Our target is an acetamidase from Myxococcota, possibly just one domain of it: MFQATLRQHYALEEVDLLVLEETYVGDVGPGDELTVALPDGTEAAFTVHDLAWGSAMNAHNPPLTLIVKGLKGAHPVAGAIVATPL

Our starting binder is this nanobody: QVQLQESGGGSVQPGGSLTLSCAASGYGYRPVATGWFRQAPGKENEGVAAIDGADGRTTYADSVKGRFTISRDNAKDTVYLRMNSLKPEDTAIYYCASLVIDLTTQTVKYYWGQGTQVTVSS

Predicted complex (target, then binder):
Amino acid sequence: MFQATLRQHYALEEVDLLVLEETYVGDVGPGDELTVALPDGTEAAFTVHDLAWGSAMNAHNPPLTLIVKGLKGAHPVAGAIVATPL
Amino acid sequence: QVQLQESGGGSVQPGGSLTLSCAASGYGYRPVATGWFRQAPGKENEGVAAIDGADGRTTYADSVKGRFTISRDNAKDTVYLRMNSLKPEDTAIYYCASLVIDLTTQTVKYYWGQGTQVTVSS
């Protein structure tokens, strides 16, 4: 199970970046399917394509940043919950 | 297209201080995050400190908390690492790196500096 709070969202042409607060719990990796809460109360599903910093991360530093696919058109905001689907 | 240049490394005695600088140049630069990383001989690269490109929040490795401070001067496109109370185990090559959005291709890119040596010995 993975759960995190969204710090920042960047929408790019082929992928989106989700920068996560350092308070996340659980594990995440490429191929994982997650959801993010949207302001209208619904959720958007997406697939993790990669982790931005890879093995250079140390104890939540730099902040965990997901490179994701499938989020096209959704605009989650800071504070949204990103999680493994229930 | 982005270049990162570190400076400020050198030799100091234990307990000493150094400030590293990482100056960015180039076009199409929009950093998501900039960080300092270090590699000691025979060890893996480790993250030391990072600063968020949007809101400026900072994070640190536990081994440097309270001793190191990362900061940014957006007018100069420069990120600093102030290192106080240096210990022999802080000896390493220090690299700055930036995760950026390439505005031309709308893709994510990583840029690394060439590294600057910090040596702490009595």

Every structure and binding outcome you'll meet here comes from computation, and none has been measured.

We begin with T107S, in the binder's CDR3, where Thr107 only grazes the target's Leu12. My read of the prediction: probably a large gain in affinity, so this becomes our baseline. Ser107 also just grazes Leu12, which explains little. Elsewhere, binder Asp55 gains a salt bridge to target Arg7, binder Thr59 and Ala61 settle against target Pro63 and Asn58, and binder Leu99 leaves target Ala52. The benefit may be indirect.

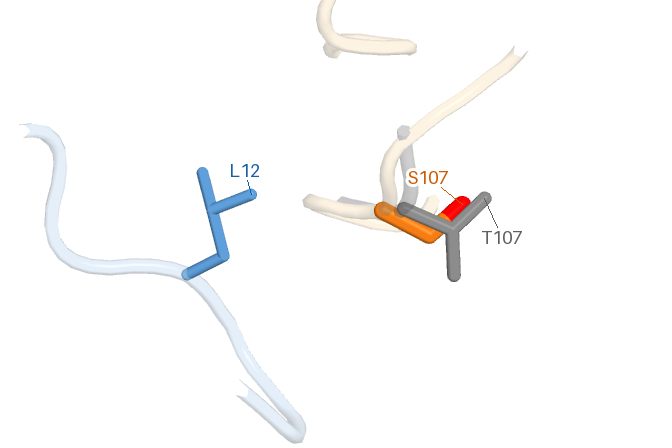
T107S beside target Leu12, with the old side chain in gray, the new one in orange and the target in blue. Each close-up shows one of several predicted models, with close polar atoms joined by dashes; a bond that most other predictions lack is treated as absent in the text.

Next is V32K+R57L. The binder's Val32, in CDR1, rests on target Tyr10. Its Arg57, in CDR2, forms a salt bridge with target Glu21 and lies against target Arg7, despite their like charges. This pair is predicted to weaken binding greatly. The variant cannot be placed reliably on the target, so we have no new contacts to read. Putting a charge at a packing site and removing a salt bridge could each be costly.

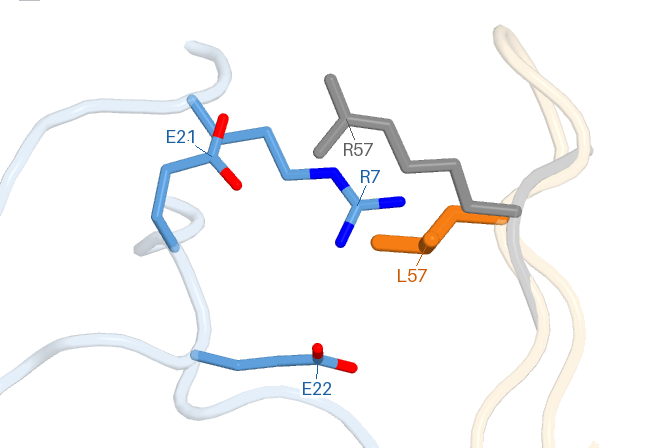
R57L, overlaid on the baseline's pose, near target Arg7, Glu21 and Glu22.

Now take R30L+Y110T. Binder Arg30, in CDR1, touches target Tyr10, while binder Tyr110, in CDR3, lies against target Ala52 and Trp53 and hydrogen-bonds to the Ala52 backbone. Were the binder to take these on, we'd expect a loss of binding. Leu30 still meets Tyr10, and Thr110 keeps everything but the Ala52 packing. Despite some added CDR3 packing, binder Gly47 and Ala50 lose backbone hydrogen bonds to target Ala56 and Asn61, which may contribute.

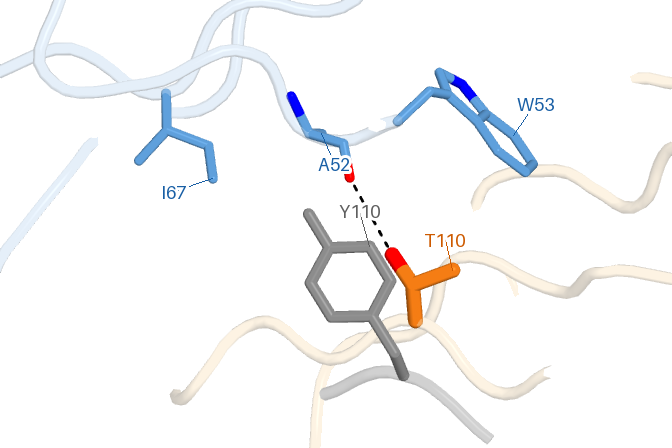
Y110T with target Ala52, Trp53 and Ile67.

A33F+A50M enlarges two binder alanines. Ala33, in CDR1, hardly reaches target Trp53; Ala50, in CDR2, touches target Pro62 and hydrogen-bonds through its backbone to target Asn61. This variant is predicted to bind better than the baseline, and we carry both mutations forward. Phe33 reaches the target's Val19 and Pro63, and Met50 spans its Trp53, Pro62 and Pro63. Fuller coverage of this nonpolar surface probably outweighs the losses, which include binder Glu46's hydrogen bond to target Asn58.

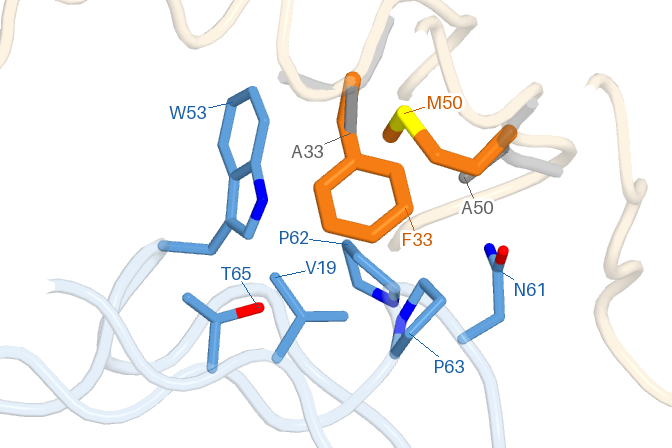
A33F+A50M among target Val19, Trp53, Asn61, Pro62, Pro63 and Thr65.

What about F33N+Y110G? Binder Phe33 covers target Val19 and Pro63, and binder Tyr110 now leans on target Trp53 and hydrogen-bonds to its backbone. We try the pair, and modelled binding drops. Asn33 holds only Pro63, Gly110 makes no lasting contact, and binder Trp112 loses its contact with Trp53. Removing both aromatic rings likely leaves too much nonpolar surface uncovered.

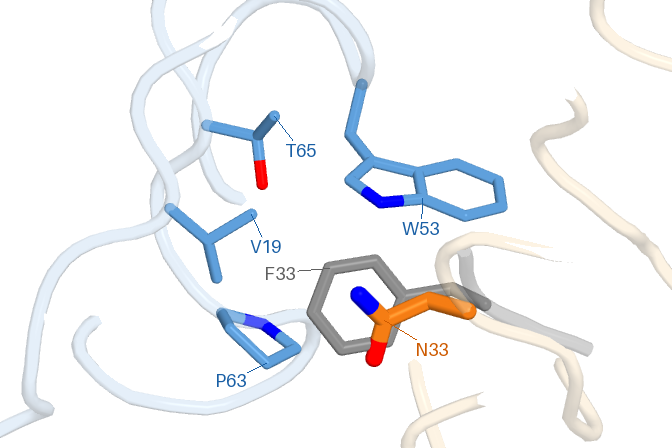
F33N with target Val19, Trp53, Pro63 and Thr65.

V108P+Y110K changes that same tyrosine, along with its CDR3 neighbour Val108, which sits on target Leu17. After these mutations, predicted affinity is higher, and both join the baseline. Pro108 touches target Val15 as well as Leu17. Lys110 lies along target Trp53 and hydrogen-bonds to the backbone of target Ala52, which binder Leu99 also reaches again. Proline may stiffen the loop while widening its contact, and lysine's long hydrocarbon stem may stand in for the ring. We can't divide the credit.

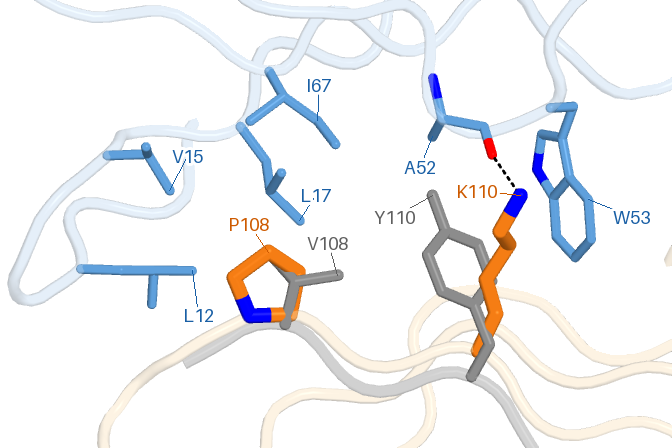
V108P+Y110K near target Leu12, Val15, Leu17, Ala52 and Trp53.

With R57S+K110D, we replace the binder arginine that meets target Arg7 and Glu21, and the lysine that meets target Ala52 and Trp53. My read of the computed result: probably a large loss in affinity. Ser57 hydrogen-bonds to Arg7, but the Glu21 salt bridge is gone, as is binder Asp55's bridge to Arg7. Asp110 still touches Trp53 but lacks the Ala52 bond, plausibly because a carboxylate cannot donate to a backbone carbonyl.

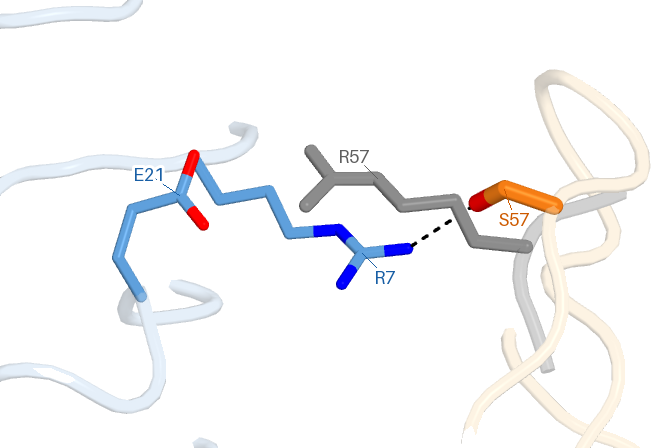
R57S beside target Arg7 and Glu21.

R57V+L99E again replaces the arginine paired with target Glu21, this time together with Leu99 in the binder's CDR3, which rests on target Ala52 and Trp53. The prediction is much weaker binding. No trustworthy arrangement of the complex emerges, so we can only reason from chemistry: valine cannot form a salt bridge, and glutamate would probably pay heavily to shed water at a nonpolar site.

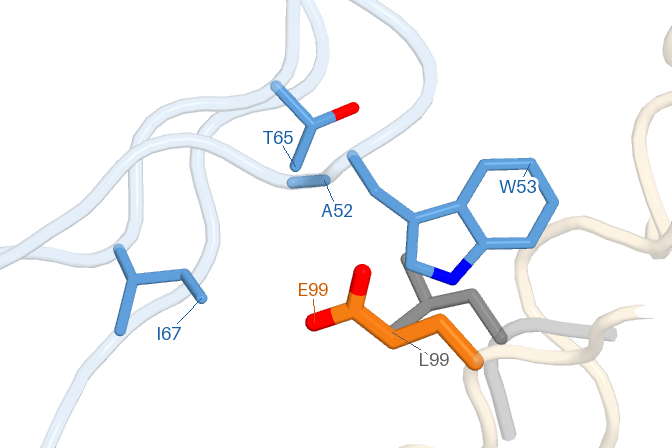
L99E with target Ala52, Trp53, Thr65 and Ile67.

Consider M50A+K110R. Binder Met50 spans target Trp53, Pro62 and Pro63, and binder Lys110 engages target Ala52 and Trp53. If the binder adopted these, the expected result would be weaker binding. Arg110 retains lysine's contacts and adds packing against Ala52. Ala50 recovers its backbone bond to target Asn61 but gives up Trp53 and Pro63. I suspect the missing methionine bulk, though this pair doesn't isolate it.

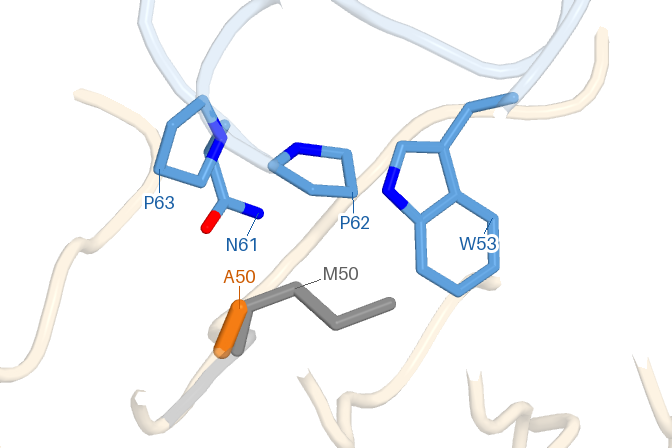
M50A with target Trp53, Asn61, Pro62 and Pro63.

V32T+P108G alters the binder's valine on target Tyr10 and its proline on target Val15 and Leu17. This variant is modelled as a far worse binder than the baseline. Its position on the target is too uncertain to assign contacts. Threonine adds polarity at a packing site, while glycine removes a side chain and loosens the loop; either or both could be responsible.

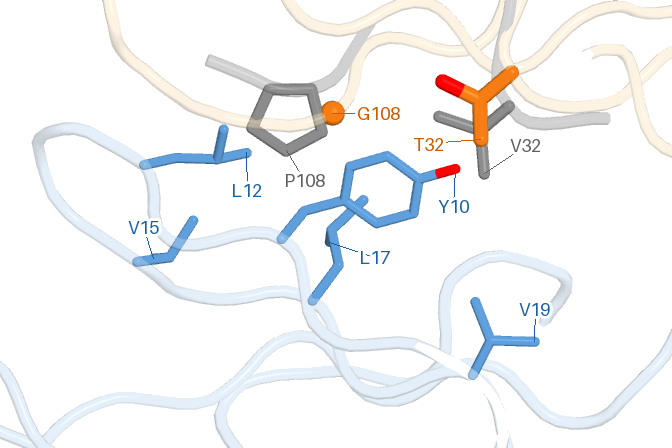
V32T+P108G, overlaid on the baseline's pose, near target Tyr10, Leu12, Val15, Leu17 and Val19.

Now a single mutation, A54P, in CDR2, where the binder's alanine lightly brushes target Gln8 and Tyr10. We try it, and computed binding falls. Pro54 brushes the same residues, but neighbouring binder Asp55 loses its salt bridge to target Arg7. Proline restricts the backbone and has no amide hydrogen, so it may disturb the turn that positions that aspartate.

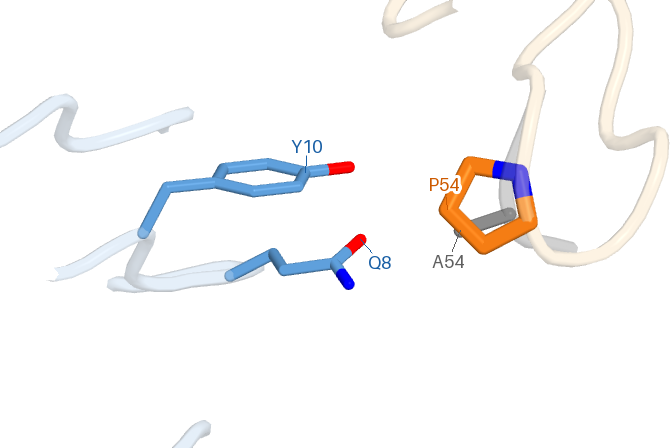
A54P beside target Gln8 and Tyr10.

V32L adds one carbon to the binder side chain resting on target Tyr10. With this mutation, predicted affinity is lower. Leu32 still rests on Tyr10 and nothing else is gained or lost, so the contacts don't explain the result. Perhaps valine's compact shape simply fits better.

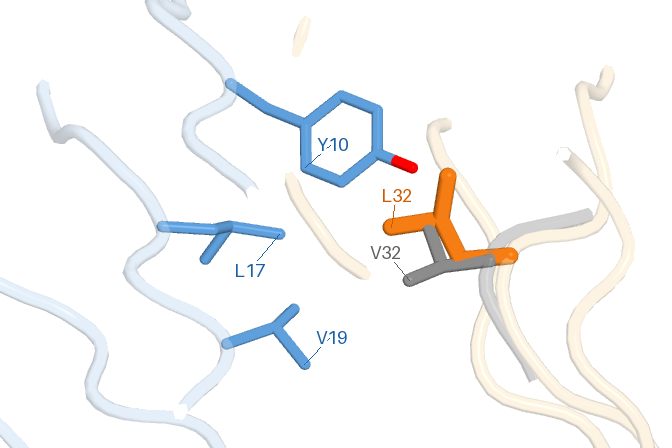
V32L with target Tyr10, Leu17 and Val19.

F33L+P108V swaps the binder's ring on target Val19 and Pro63 for leucine, and returns its proline on target Val15 and Leu17 to valine. Reading the prediction, I'd say probably a large drop in affinity. Leu33 keeps only Pro63, and Val108 only Leu17. Both replacements are hydrophobic, yet each lets go of a target valine, which suggests that reach and shape matter here.

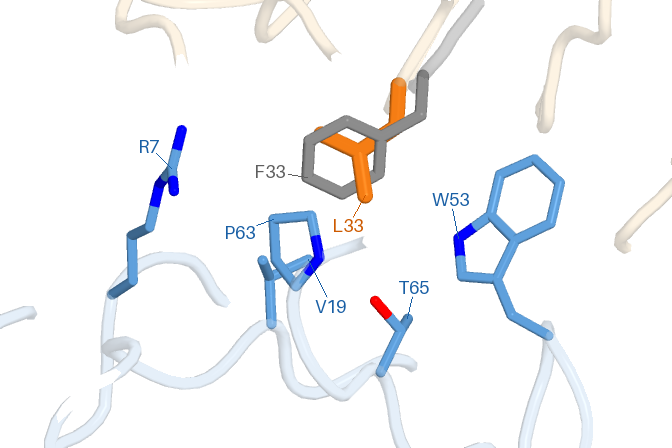
F33L among target Arg7, Val19, Trp53, Pro63 and Thr65.

A54S takes us back to the binder alanine at the fringe of target Gln8 and Tyr10. It is predicted to leave binding about the same, and the baseline keeps alanine. Ser54 does form a hydrogen bond to Gln8. At the edge of an interface, such a bond may merely replace one with water.

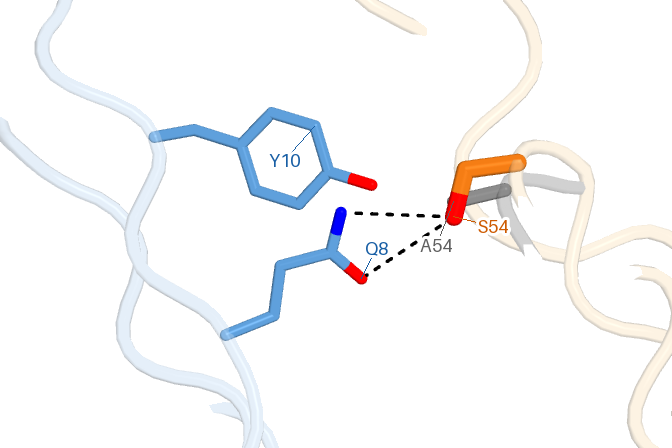
A54S beside target Gln8 and Tyr10.

A54P+A97D changes that same fringe alanine plus Ala97, in the binder's CDR3, which sits against target Trp53. Were we to make both mutations, we'd expect a large loss of binding. Asp97 touches and hydrogen-bonds to Trp53, but the whole binder shifts. Its Phe33 trades target Val19 for Trp53, and its framework Phe37 comes off target Trp53 and Pro62. Since A54P alone costs less, the added charge probably disrupts this nonpolar cluster.

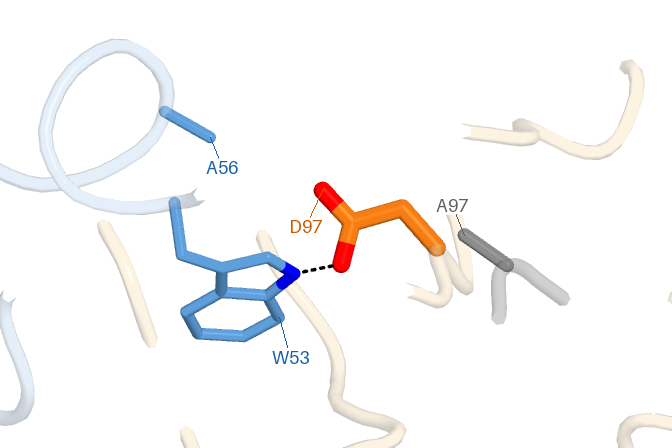
A97D with target Trp53 and Ala56.

F33Y+L99R adds a hydroxyl to the binder's ring on target Val19 and Pro63, and replaces its leucine on target Ala52 and Trp53. The variant is predicted to bind far worse than the baseline. Both new residues keep those contacts, and Arg99 hydrogen-bonds to the Ala52 backbone. However, binder Lys110 loses its own bond there, and binder Met50 loses Pro63. Arginine may compete with the lysine, and burying a charge or a hydroxyl may add to the cost.

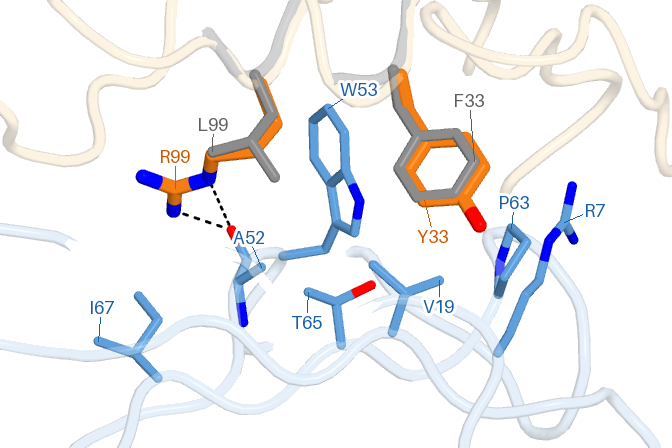
F33Y+L99R among target Val19, Ala52, Trp53, Pro63 and their neighbours.

The best design overall, then, carries A33F+A50M+T107S+V108P+Y110K. Its interface is modelled with confidence, and it is predicted to bind far better than the starting nanobody.

Here is its sequence: QVQLQESGGGSVQPGGSLTLSCAASGYGYRPVFTGWFRQAPGKENEGVAMIDGADGRTTYADSVKGRFTISRDNAKDTVYLRMNSLKPEDTAIYYCASLVIDLTTQSPKKYWGQGTQVTVSS

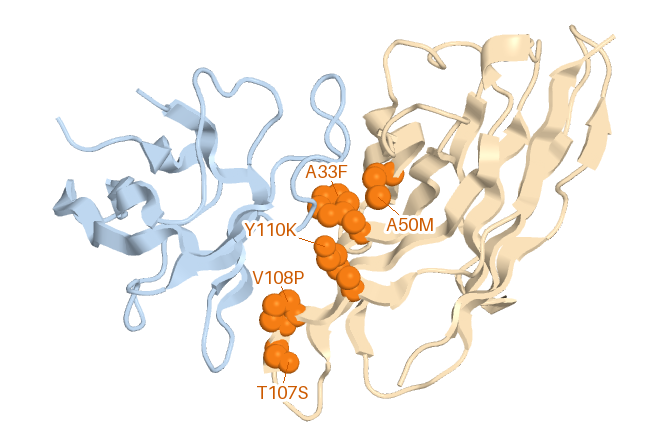
The whole final complex, with the target pale blue, the binder pale orange and the side chains that differ from the start as orange spheres.

So what does this target want? The predictions favor close nonpolar packing around its Trp53, Pro62, Pro63 and Val19, supplied by the binder's Phe33, Phe37, Met50, Ala97 and Leu99. Beside them, binder Lys110 offers a long stem for Trp53 and a hydrogen bond to the target's Ala52 backbone. Along the target's Tyr10, Leu12, Val15 and Leu17, they favor well-fitted hydrophobic residues: binder Val32, Ile101 and Pro108. Serine is preferred to threonine at binder position 107, for reasons that remain unclear.

At the target's Arg7 and Glu21, the predictions favor complementary charges, from binder Asp52, Asp55 and Arg57. Every variant that replaces Arg57 fares far worse, though each carries a second mutation. They disfavor charge at binder positions 32, 97 and 99, smaller side chains at 33 and 50, and giving up Pro108, again on evidence from paired mutations. Leucine at 32 and proline at 54 are each disfavored on their own. And an extra hydrogen bond is a poor bet here whenever it costs packing or a salt bridge.